The target was a metal-dependent transcriptional regulator from Bacillota, possibly just one domain of the full protein. The site lay across several helices and the loops beside them, mixing nonpolar side chains with charged ones and exposed backbone. The binder was a nanobody of 115 residues. All structures and binding outcomes here were computed by a model, and none was measured in the laboratory.

Target sequence: MGKYTKAEEDYLEAIYMLGGADGGVQSVAVSVKLGVSKPAVNMATNDLAKKGLIEKQRYGDLTLTKEGRAVAEEVYARHTLLKQLLIYIGVSEETAENDCCKIEHTLSAETVEKLRGLKEKLGF

Starting nanobody: QVQLQESGGGLVQAGGSLRLSCAVSGITSSNYYAYWYRQAPGKQRELVAIILSDGKIWYADSAKGRFTISRDNTKNTVYLQMDNLKPEDTAVYYCNAIYDPRSYWGQGTQVTVSS

A model of the two together, with the target as the first chain:
């Protein structure tokens, strides 16, 4: 989980969350979701494409490569785990979403794995 | 199971208005993204409007100032209010919901704007 920057992981996760496993994602949707300018999206996605993590299709559609999808799924799994744990302890959905986004990139792989184990023990 | 049902299409004179509805079933919260697309005969499907789960909204240039996307969480329904309609707005309009990470589509509703 430390191979890519927070920004790279955020873009890959956003593409995935916007339905990138089911088809192409418009770059404007990424701009709206992340609250960044269209030029910033273009720069970031060009860099991700150079790294083989996404492909840029005609008309601005973005698709995840096999490698890019694997990274996005791992980040998404971490996001989902943290959000579910926060909701389990009584945090509201909106607050849990905001908080998990803040912490999902800062935790060590060890901590994430221990939290995954905790969720399994709790049976939810 | 997630199902989307569009309604509200029909025939309208240029300058008129229509309100499209997209009833969403199978999702019990408002934590999905909603898109409206349209496709005219012989043309590529185009994105018209986005409303994200946090309320962020985007409109295509062709829709700005005339179309309004909204949602009513108590009815679990997404709307597209279309005002000052033009013949070039004639298309099948599709509702798309992203309940991350899965994408779901309605069957579409026909909008026809006569000159």
């Amino acid at each position: 989980m430390g191979k890519y920057t927070k920004a790279e992981e955020d873009y890959l996760e956003a593409i995935y969350m916007l339905g990138g496993a089911d088809g192409g994602v418009q770059s404007v949707a990424v701009s709206v979701k992340l609250g960044v300018s269209k030029p910033a999206v273009n720069m970031a996605t060009n860099d991700l494409a150079k790294k083989g993590l996404i492909e840029k299709q005609r008309y601005g559609d973005l698709t995840l490569t096999k490698e890019g999808r694997a990274v996005a799924e791992e980040v998404y799994a971490r996001h989902t785990l943290l959000k579910q744990l926060l909701i389990y302890i009584g945090v509201s959905e909106e607050t849990a979403e905001n908080d998990c986004c803040k912490i999902e990139h800062t935790l060590s792989a060890e901590t994430v794995e221990k939290l995954r184990g905790l969720k399994e023990k709790l049976g939810f | 199971q997630v199902q989307l049902q569009e309604s509200g299409g029909g025939l309208v004179q240029a300058g008129g208005s229509l309100r499209l509805s997209c009833a969403v079933s199978g999702i019990t919260s408002s934590n999905y993204y909603a898109y409206w697309y349209r496709q005219a005969p012989g043309k590529q499907r185009e994105l018209v409007a986005i409303i994200l789960s946090d309320g962020k909204i985007w409109y295509a240039d062709s829709a700005k100032g005339r179309f309004t996307i909204s949602r009513d969480n108590t009815k679990n329904t997404v709307y597209l209010q279309m005002d000052n309609l033009k013949p070039e707005d004639t298309a099948v309009y599709y509702c798309n919901a992203i309940y991350d990470p899965r994408s779901y589509w309605g069957q579409g509703t026909q909008v026809t704007v006569s000159s």

Residues are numbered sequentially along each chain, not by an antibody scheme. In the starting model, the nanobody's CDR1 reached the target's Leu18, Lys33 and Glu93, while CDR2 lay along Val28, Ala29, Val32 and Lys33. CDR3 met Tyr16, Met17, Leu18, Asp22 and Tyr76, and the framework touched Gln26 and Tyr59. Each candidate was built on the best design so far, called the baseline, and compared with it.

The first candidate, Y33D/W58I, ranked far worse. The nanobody's Tyr33 in CDR1 had rested against the target's Leu18 and Lys33, hydrogen bonding to the lysine, and Trp58 in CDR2 had covered Val28 and Val32. The candidate had no reliable pose, so the cause was uncertain, but it removed two large rings and risked placing a charge beside a leucine.

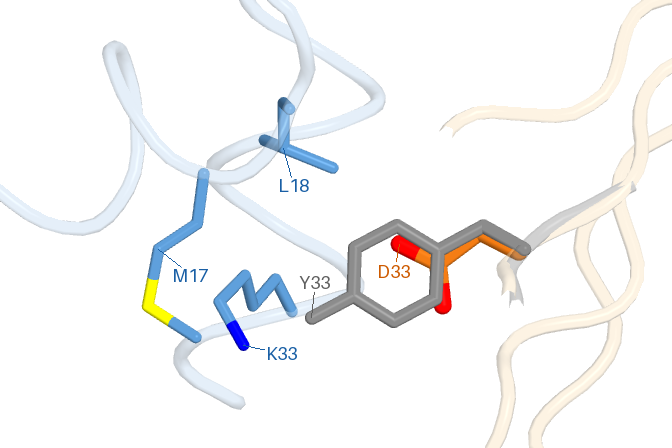
Y33D, overlaid on the earlier pose near the target's Met17, Leu18 and Lys33, with the old side chain gray, the new one orange and target residues blue. Each close-up shows one of several predicted models, with close polar atoms joined by dashes; only those that persist from model to model count as bonds in the text.

With I98P in CDR3, computed binding went down. Proline touched the target's Leu18 as isoleucine had, but the nanobody's nearby Asp100 lost contact with Met17. Proline restricts the backbone and has no amide hydrogen, so it may have altered how the loop sat.

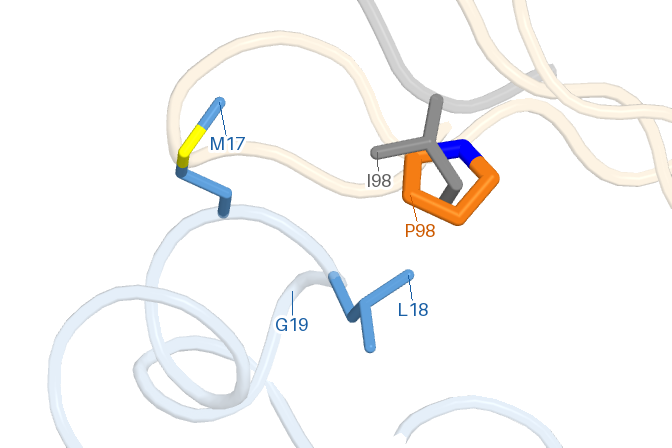
I98P beside the target's Met17, Leu18 and Gly19.

S29N/K56Y ranked far below the baseline. Ser29 in CDR1 had only grazed the target's Glu93, whereas Lys56 in CDR2 had lain against Val32 and hydrogen bonded to the backbone of Lys33. A rigid ring might not reproduce that flexible reach, although no dependable pose emerged to test the idea.

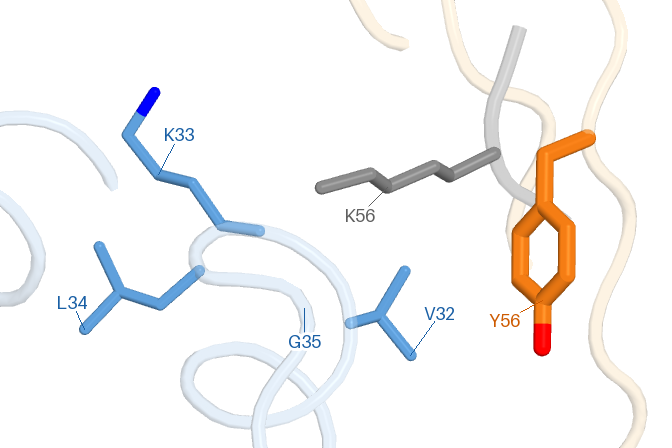
K56Y near the target's Val32, Lys33, Leu34 and Gly35.

Computed binding went up with N31I/P101L. In CDR1, Asn31 gave up its hydrogen bond to the target's Glu93, and isoleucine found no lasting partner. In CDR3, Leu101 kept proline's contacts with Tyr16 and Tyr76 and added Met17, while neighboring Asp100 lost its Met17 contact and a hydrogen bond to Tyr76. Leucine plausibly suited this nonpolar patch, though neither swap was tested alone. Both were carried forward.

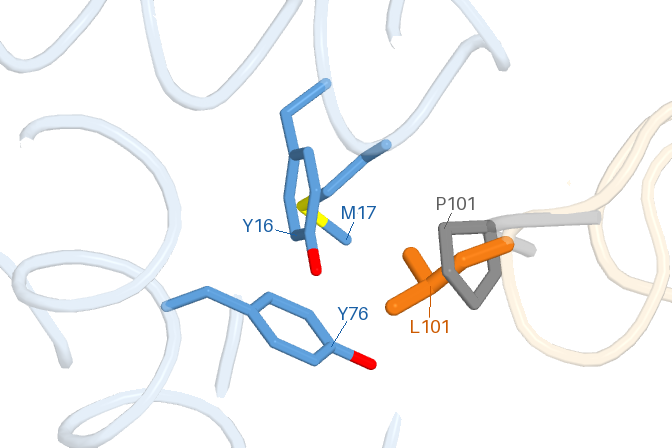
P101L with the target's Tyr16, Met17 and Tyr76.

Y33N, on its own, ranked better. The nanobody's tyrosine had been pressing on the target's Met17, Leu18 and Lys33, and the smaller asparagine only brushed the first two. Meanwhile, the nanobody's Ile31 settled against Glu93 and Glu97. Removing the large ring may have let CDR1 shift, so that a loss at one position brought a gain at another. Asn33 joined the baseline.

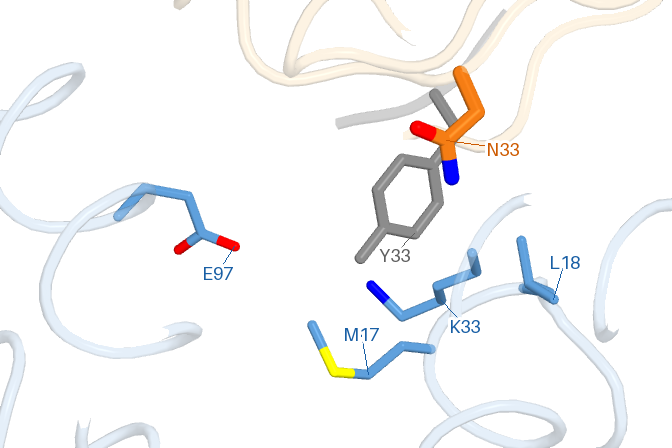
Y33N among the target's Met17, Leu18, Lys33 and Glu97.

For I50R/S103P, computed binding fell steeply. Ile50 in CDR2 had sat on the target's Val28 and Ala29, and the backbone of Ser103 in CDR3 had hydrogen bonded to Asp22. The model could not place this candidate with confidence. Either swap was a plausible cause, since arginine brought a long, charged chain to a nonpolar spot and proline cannot donate a backbone hydrogen bond.

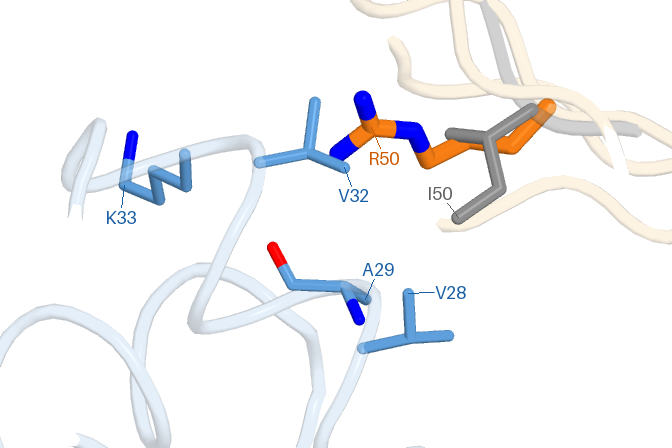
I50R, overlaid on the earlier pose near the target's Val28, Ala29, Val32 and Lys33.

The CDR2 pair K56R/W58Y ranked much worse. Arg56 kept lysine's contacts, added a hydrogen bond to the backbone of the target's Val32 and leaned on Lys33. Tyr58 covered Val28 and Val32 as tryptophan had. Elsewhere, the nanobody's Tyr35 and Leu101 gained hydrogen bonds to the backbone of Leu18 and Ala21, respectively, while Ser103 lost its bond to Asp22. The contacts did not explain so large a drop, a reminder that extra hydrogen bonds need not improve a design.

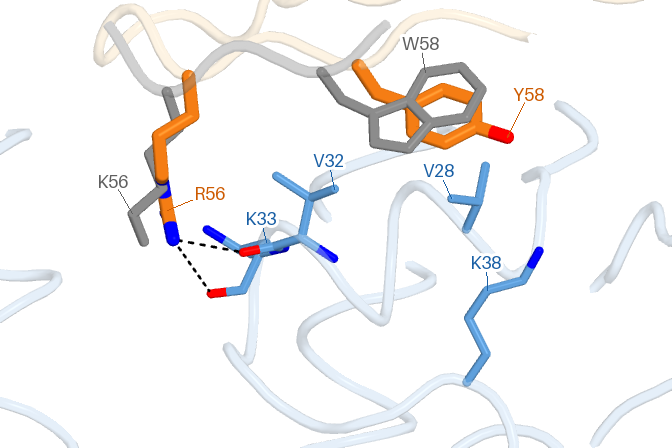
K56R/W58Y with the target's Val28, Val32, Lys33 and Lys38.

I31S/I50T also sent computed binding far down, and yielded no trustworthy pose. In the baseline, the nanobody's Ile31 lay against the target's Glu93, Glu94 and Glu97, and Ile50 against Val28 and Ala29. Both swaps put a smaller, hydroxyl-bearing side chain in place of a hydrocarbon, probably giving up packing in two places at once.

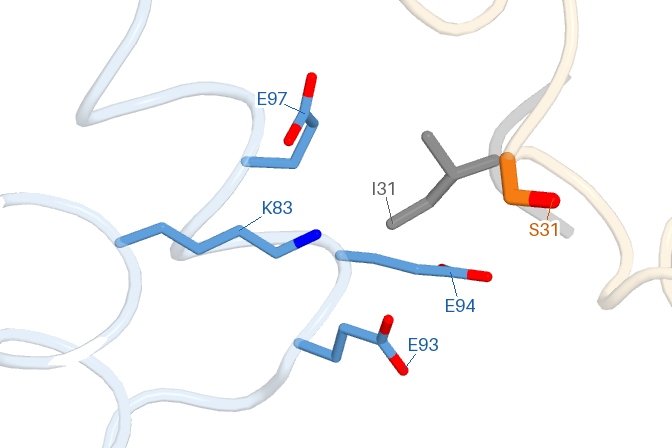
I31S, overlaid on the earlier pose near the target's Lys83, Glu93, Glu94 and Glu97.

The next candidate, I31T/I98T, ranked far worse. The nanobody's Thr31 did not hold isoleucine's contacts with the target's glutamates. Thr98 still touched Leu18 but no longer Gly19, and the nanobody's Leu101 came away from Tyr76. Threonine branches like isoleucine but is shorter and more polar, so branching alone seemed insufficient at one or both positions.

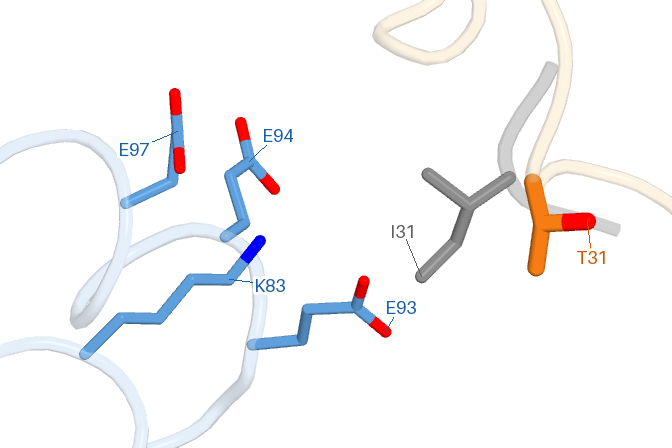
I31T near the target's Lys83, Glu93, Glu94 and Glu97.

With D54S/L101Y, computed binding dropped sharply. Asp54 in CDR2 had made glancing contact with the target's Asn98, which serine did not sustain. Tyr101 kept leucine's contacts with Met17 and Tyr76 and hydrogen bonded to the latter, but lost Tyr16. The flat ring may have fitted less well than leucine, though the loss of the aspartate could also have mattered.

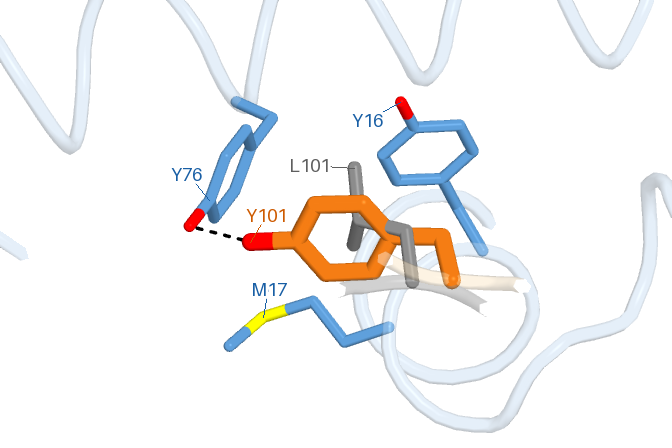
L101Y with the target's Tyr16, Met17 and Tyr76.

I31N/S103N ranked worse. Back at the nanobody's position 31, asparagine lost isoleucine's packing against the target's glutamates and did not recover its original bond to Glu93. Asn103 retained the backbone hydrogen bond to Asp22 and added one from its side chain. The loss in CDR1 seemed the likelier cause, since serine and threonine there had also appeared in lower-ranked candidates.

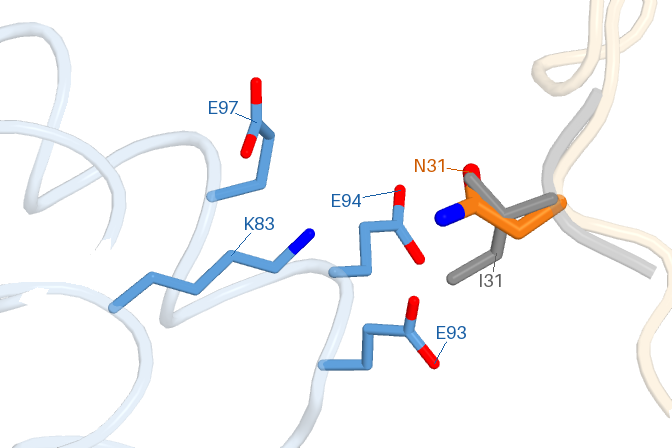
I31N near the target's Lys83, Glu93, Glu94 and Glu97.

Computed binding rose with N33H/S103Q. The nanobody's His33 made solid contact with the target's Leu18, which asparagine had only skimmed. Gln103 preserved the backbone bond to Asp22, lay against Gly23 and hydrogen bonded to the backbone of Gly19, Gly23 and Gly24. Glycines leave their backbone exposed, and glutamine's long arm and terminal amide appeared well suited to reaching it. The credit could not be divided, and both swaps entered the baseline.

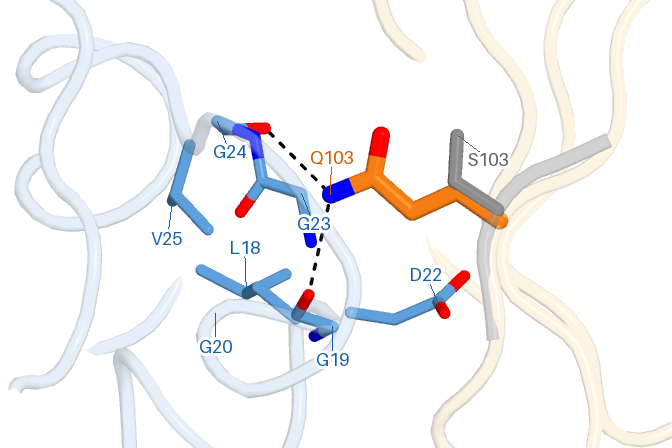
S103Q beside the target's Leu18, Gly19, Gly20, Asp22, Gly23, Gly24 and Val25.

The single swap I98K ranked far worse. Lysine still touched the target's Leu18, but the nanobody's Ile50 lost Val28. A charged group may have been costly to accommodate beside the leucine. Proline, threonine and lysine had all kept the Leu18 contact, suggesting that isoleucine's particular shape and nonpolar character mattered more than the contact itself.

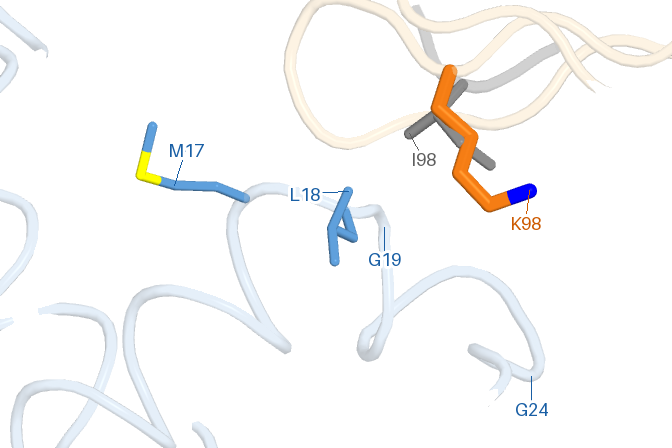
I98K with the target's Met17, Leu18, Gly19 and Gly24.

H33Y/L101G brought computed binding down. The nanobody's restored Tyr33 touched the target's Met17 as well as Leu18 and hydrogen bonded to Lys33, and Ser29 gained a bond to Glu93. However, Gly101 had no side chain to replace leucine's packing on Tyr16 and Tyr76. Ile50 also lost Val28, and Gln103 its bond to Gly23. Both the bare patch and the return of the large ring may have contributed.

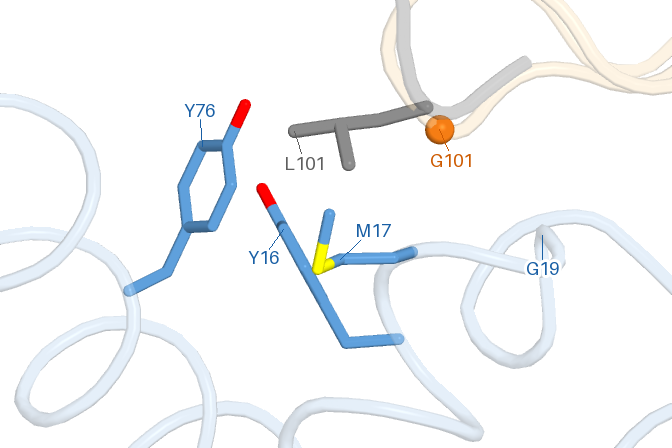
L101G near the target's Tyr16, Met17, Gly19 and Tyr76.

In CDR1, T28A/I31W ranked below the baseline. The nanobody's Thr28 had been at the fringe of the target's Glu93, and alanine made no steady contact. Trp31 touched Glu93 but missed Glu94 and Glu97, while Ile50 again left Val28. The broad ring apparently matched this surface less well than isoleucine, although the alanine's share was unknown.

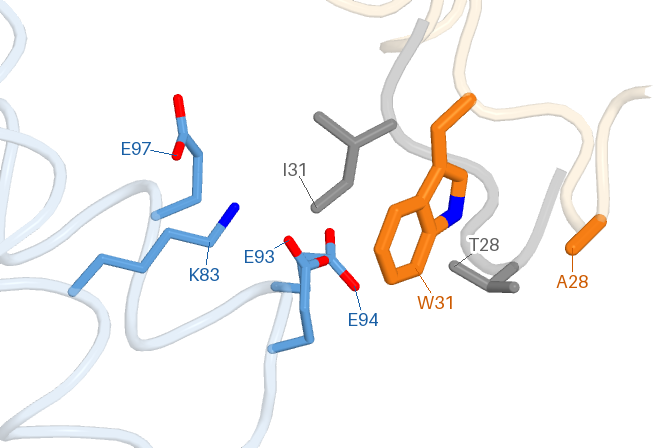
T28A/I31W near the target's Lys83, Glu93, Glu94 and Glu97.

Y35F/R102W left computed binding about level. Phe35 in CDR1 rested on the target's Ala29 as tyrosine had, and Trp102 in CDR3 lay against Asp22 as arginine had. The framework's Gln44 lost a hydrogen bond to Tyr59. Unless the effects canceled, neither the hydroxyl nor the positive charge was essential, and the arginine's starting salt bridge to Asp22 was already absent from the baseline. Neither swap was kept.

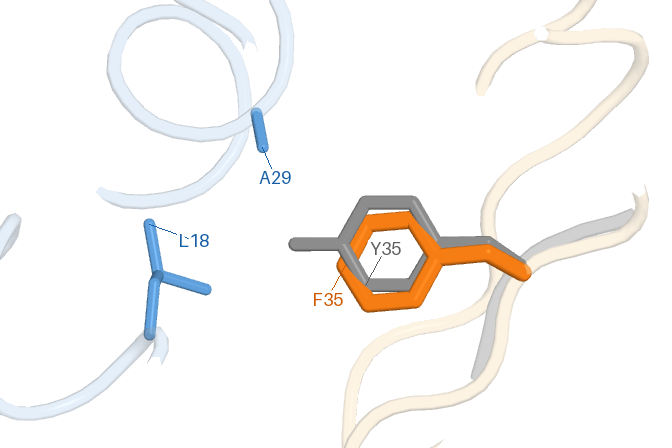
Y35F beside the target's Leu18 and Ala29.

With Y35N/L101Y, the ranking worsened. The nanobody's Asn35 lost the contact that either aromatic ring had made with the target's Ala29. Tyr101 touched Tyr16 and Tyr76, like leucine, but Ile31 slipped off Glu97 and Gln103 lost its bond to Gly23. Tyrosine at 101 had now appeared in two unfavorable pairs, which counted against it without isolating its effect.

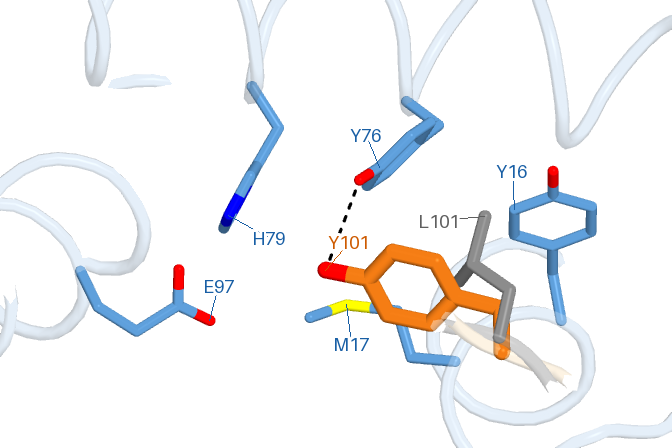
L101Y among the target's Tyr16, Met17, Tyr76, His79 and Glu97.

S29G ranked about the same and was not adopted. The nanobody's serine had made only a marginal contact with the target's Glu93, and glycine made none that lasted. This side chain at the edge of the interface evidently contributed little.

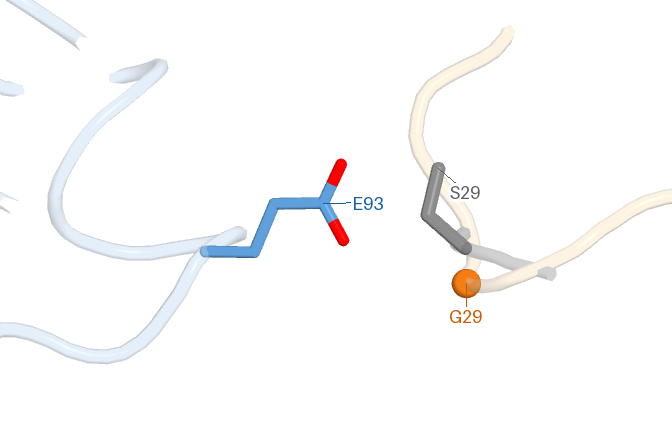
S29G near the target's Glu93.

After L101I, computed binding was essentially unchanged, and leucine stayed. Isoleucine at this CDR3 position met the target's Tyr16 and Tyr76 just as leucine did. The patch seemed to accept either branching pattern in a nonpolar side chain of this size.

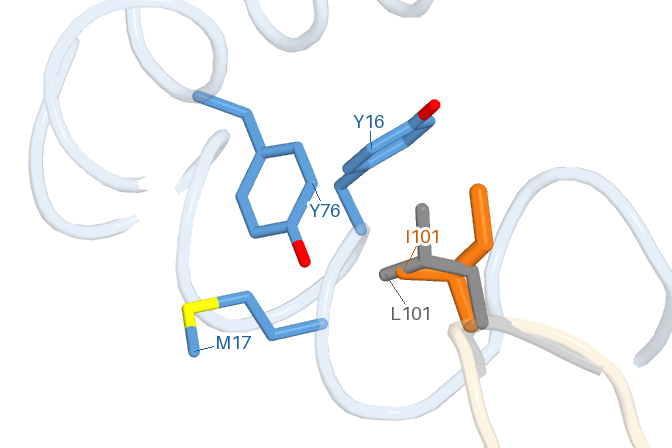
L101I with the target's Tyr16, Met17 and Tyr76.

The best design overall was the baseline reached with N33H/S103Q, which differed from the start by N31I/Y33H/P101L/S103Q. It ranked far better than the starting nanobody, and its interface was predicted with confidence.

Final nanobody: QVQLQESGGGLVQAGGSLRLSCAVSGITSSIYHAYWYRQAPGKQRELVAIILSDGKIWYADSAKGRFTISRDNTKNTVYLQMDNLKPEDTAVYYCNAIYDLRQYWGQGTQVTVSS

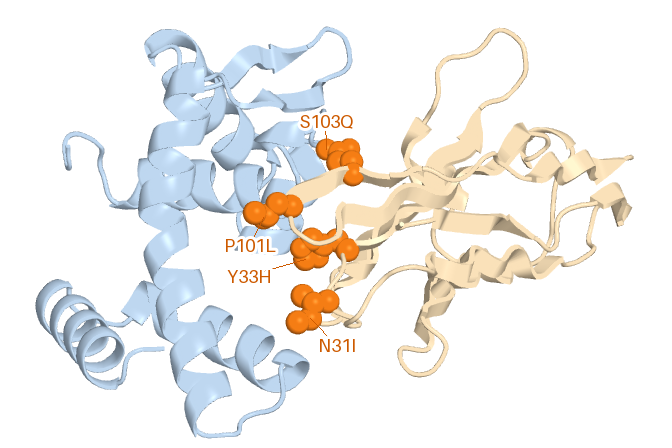
The final complex, with the target pale blue, the nanobody pale orange and the side chains that differ from the start as orange spheres.

For this target, the predictions favored medium-sized nonpolar side chains at several nanobody positions: isoleucine at 98 against the target's Leu18, leucine or isoleucine at 101 against Tyr16 and Tyr76, and isoleucine at 31 along Glu93, Glu94 and Glu97, despite their charge. They favored glutamine at 103, with its amide reaching the glycine-rich loop and its backbone free to bond to Asp22. Position 33 did better with asparagine than tyrosine, and better again with histidine when paired with Gln103. An aromatic ring at 35 covered Ala29.

The predictions also favored preserving Ile50, Leu52, Lys56 and Trp58 over the target's helix from Val28 to Lys33, along with the framework's Gln44 and Leu47 against Tyr59 and Gln26, although Gln44, Leu47 and Leu52 were never varied. Positions 29 and 102 showed some tolerance. The clearest swaps to avoid were proline and lysine at 98. On evidence from paired swaps, the predictions also disfavored small polar residues or tryptophan at 31, glycine or tyrosine at 101, and even conservative changes to the CDR2 residues lying on that helix.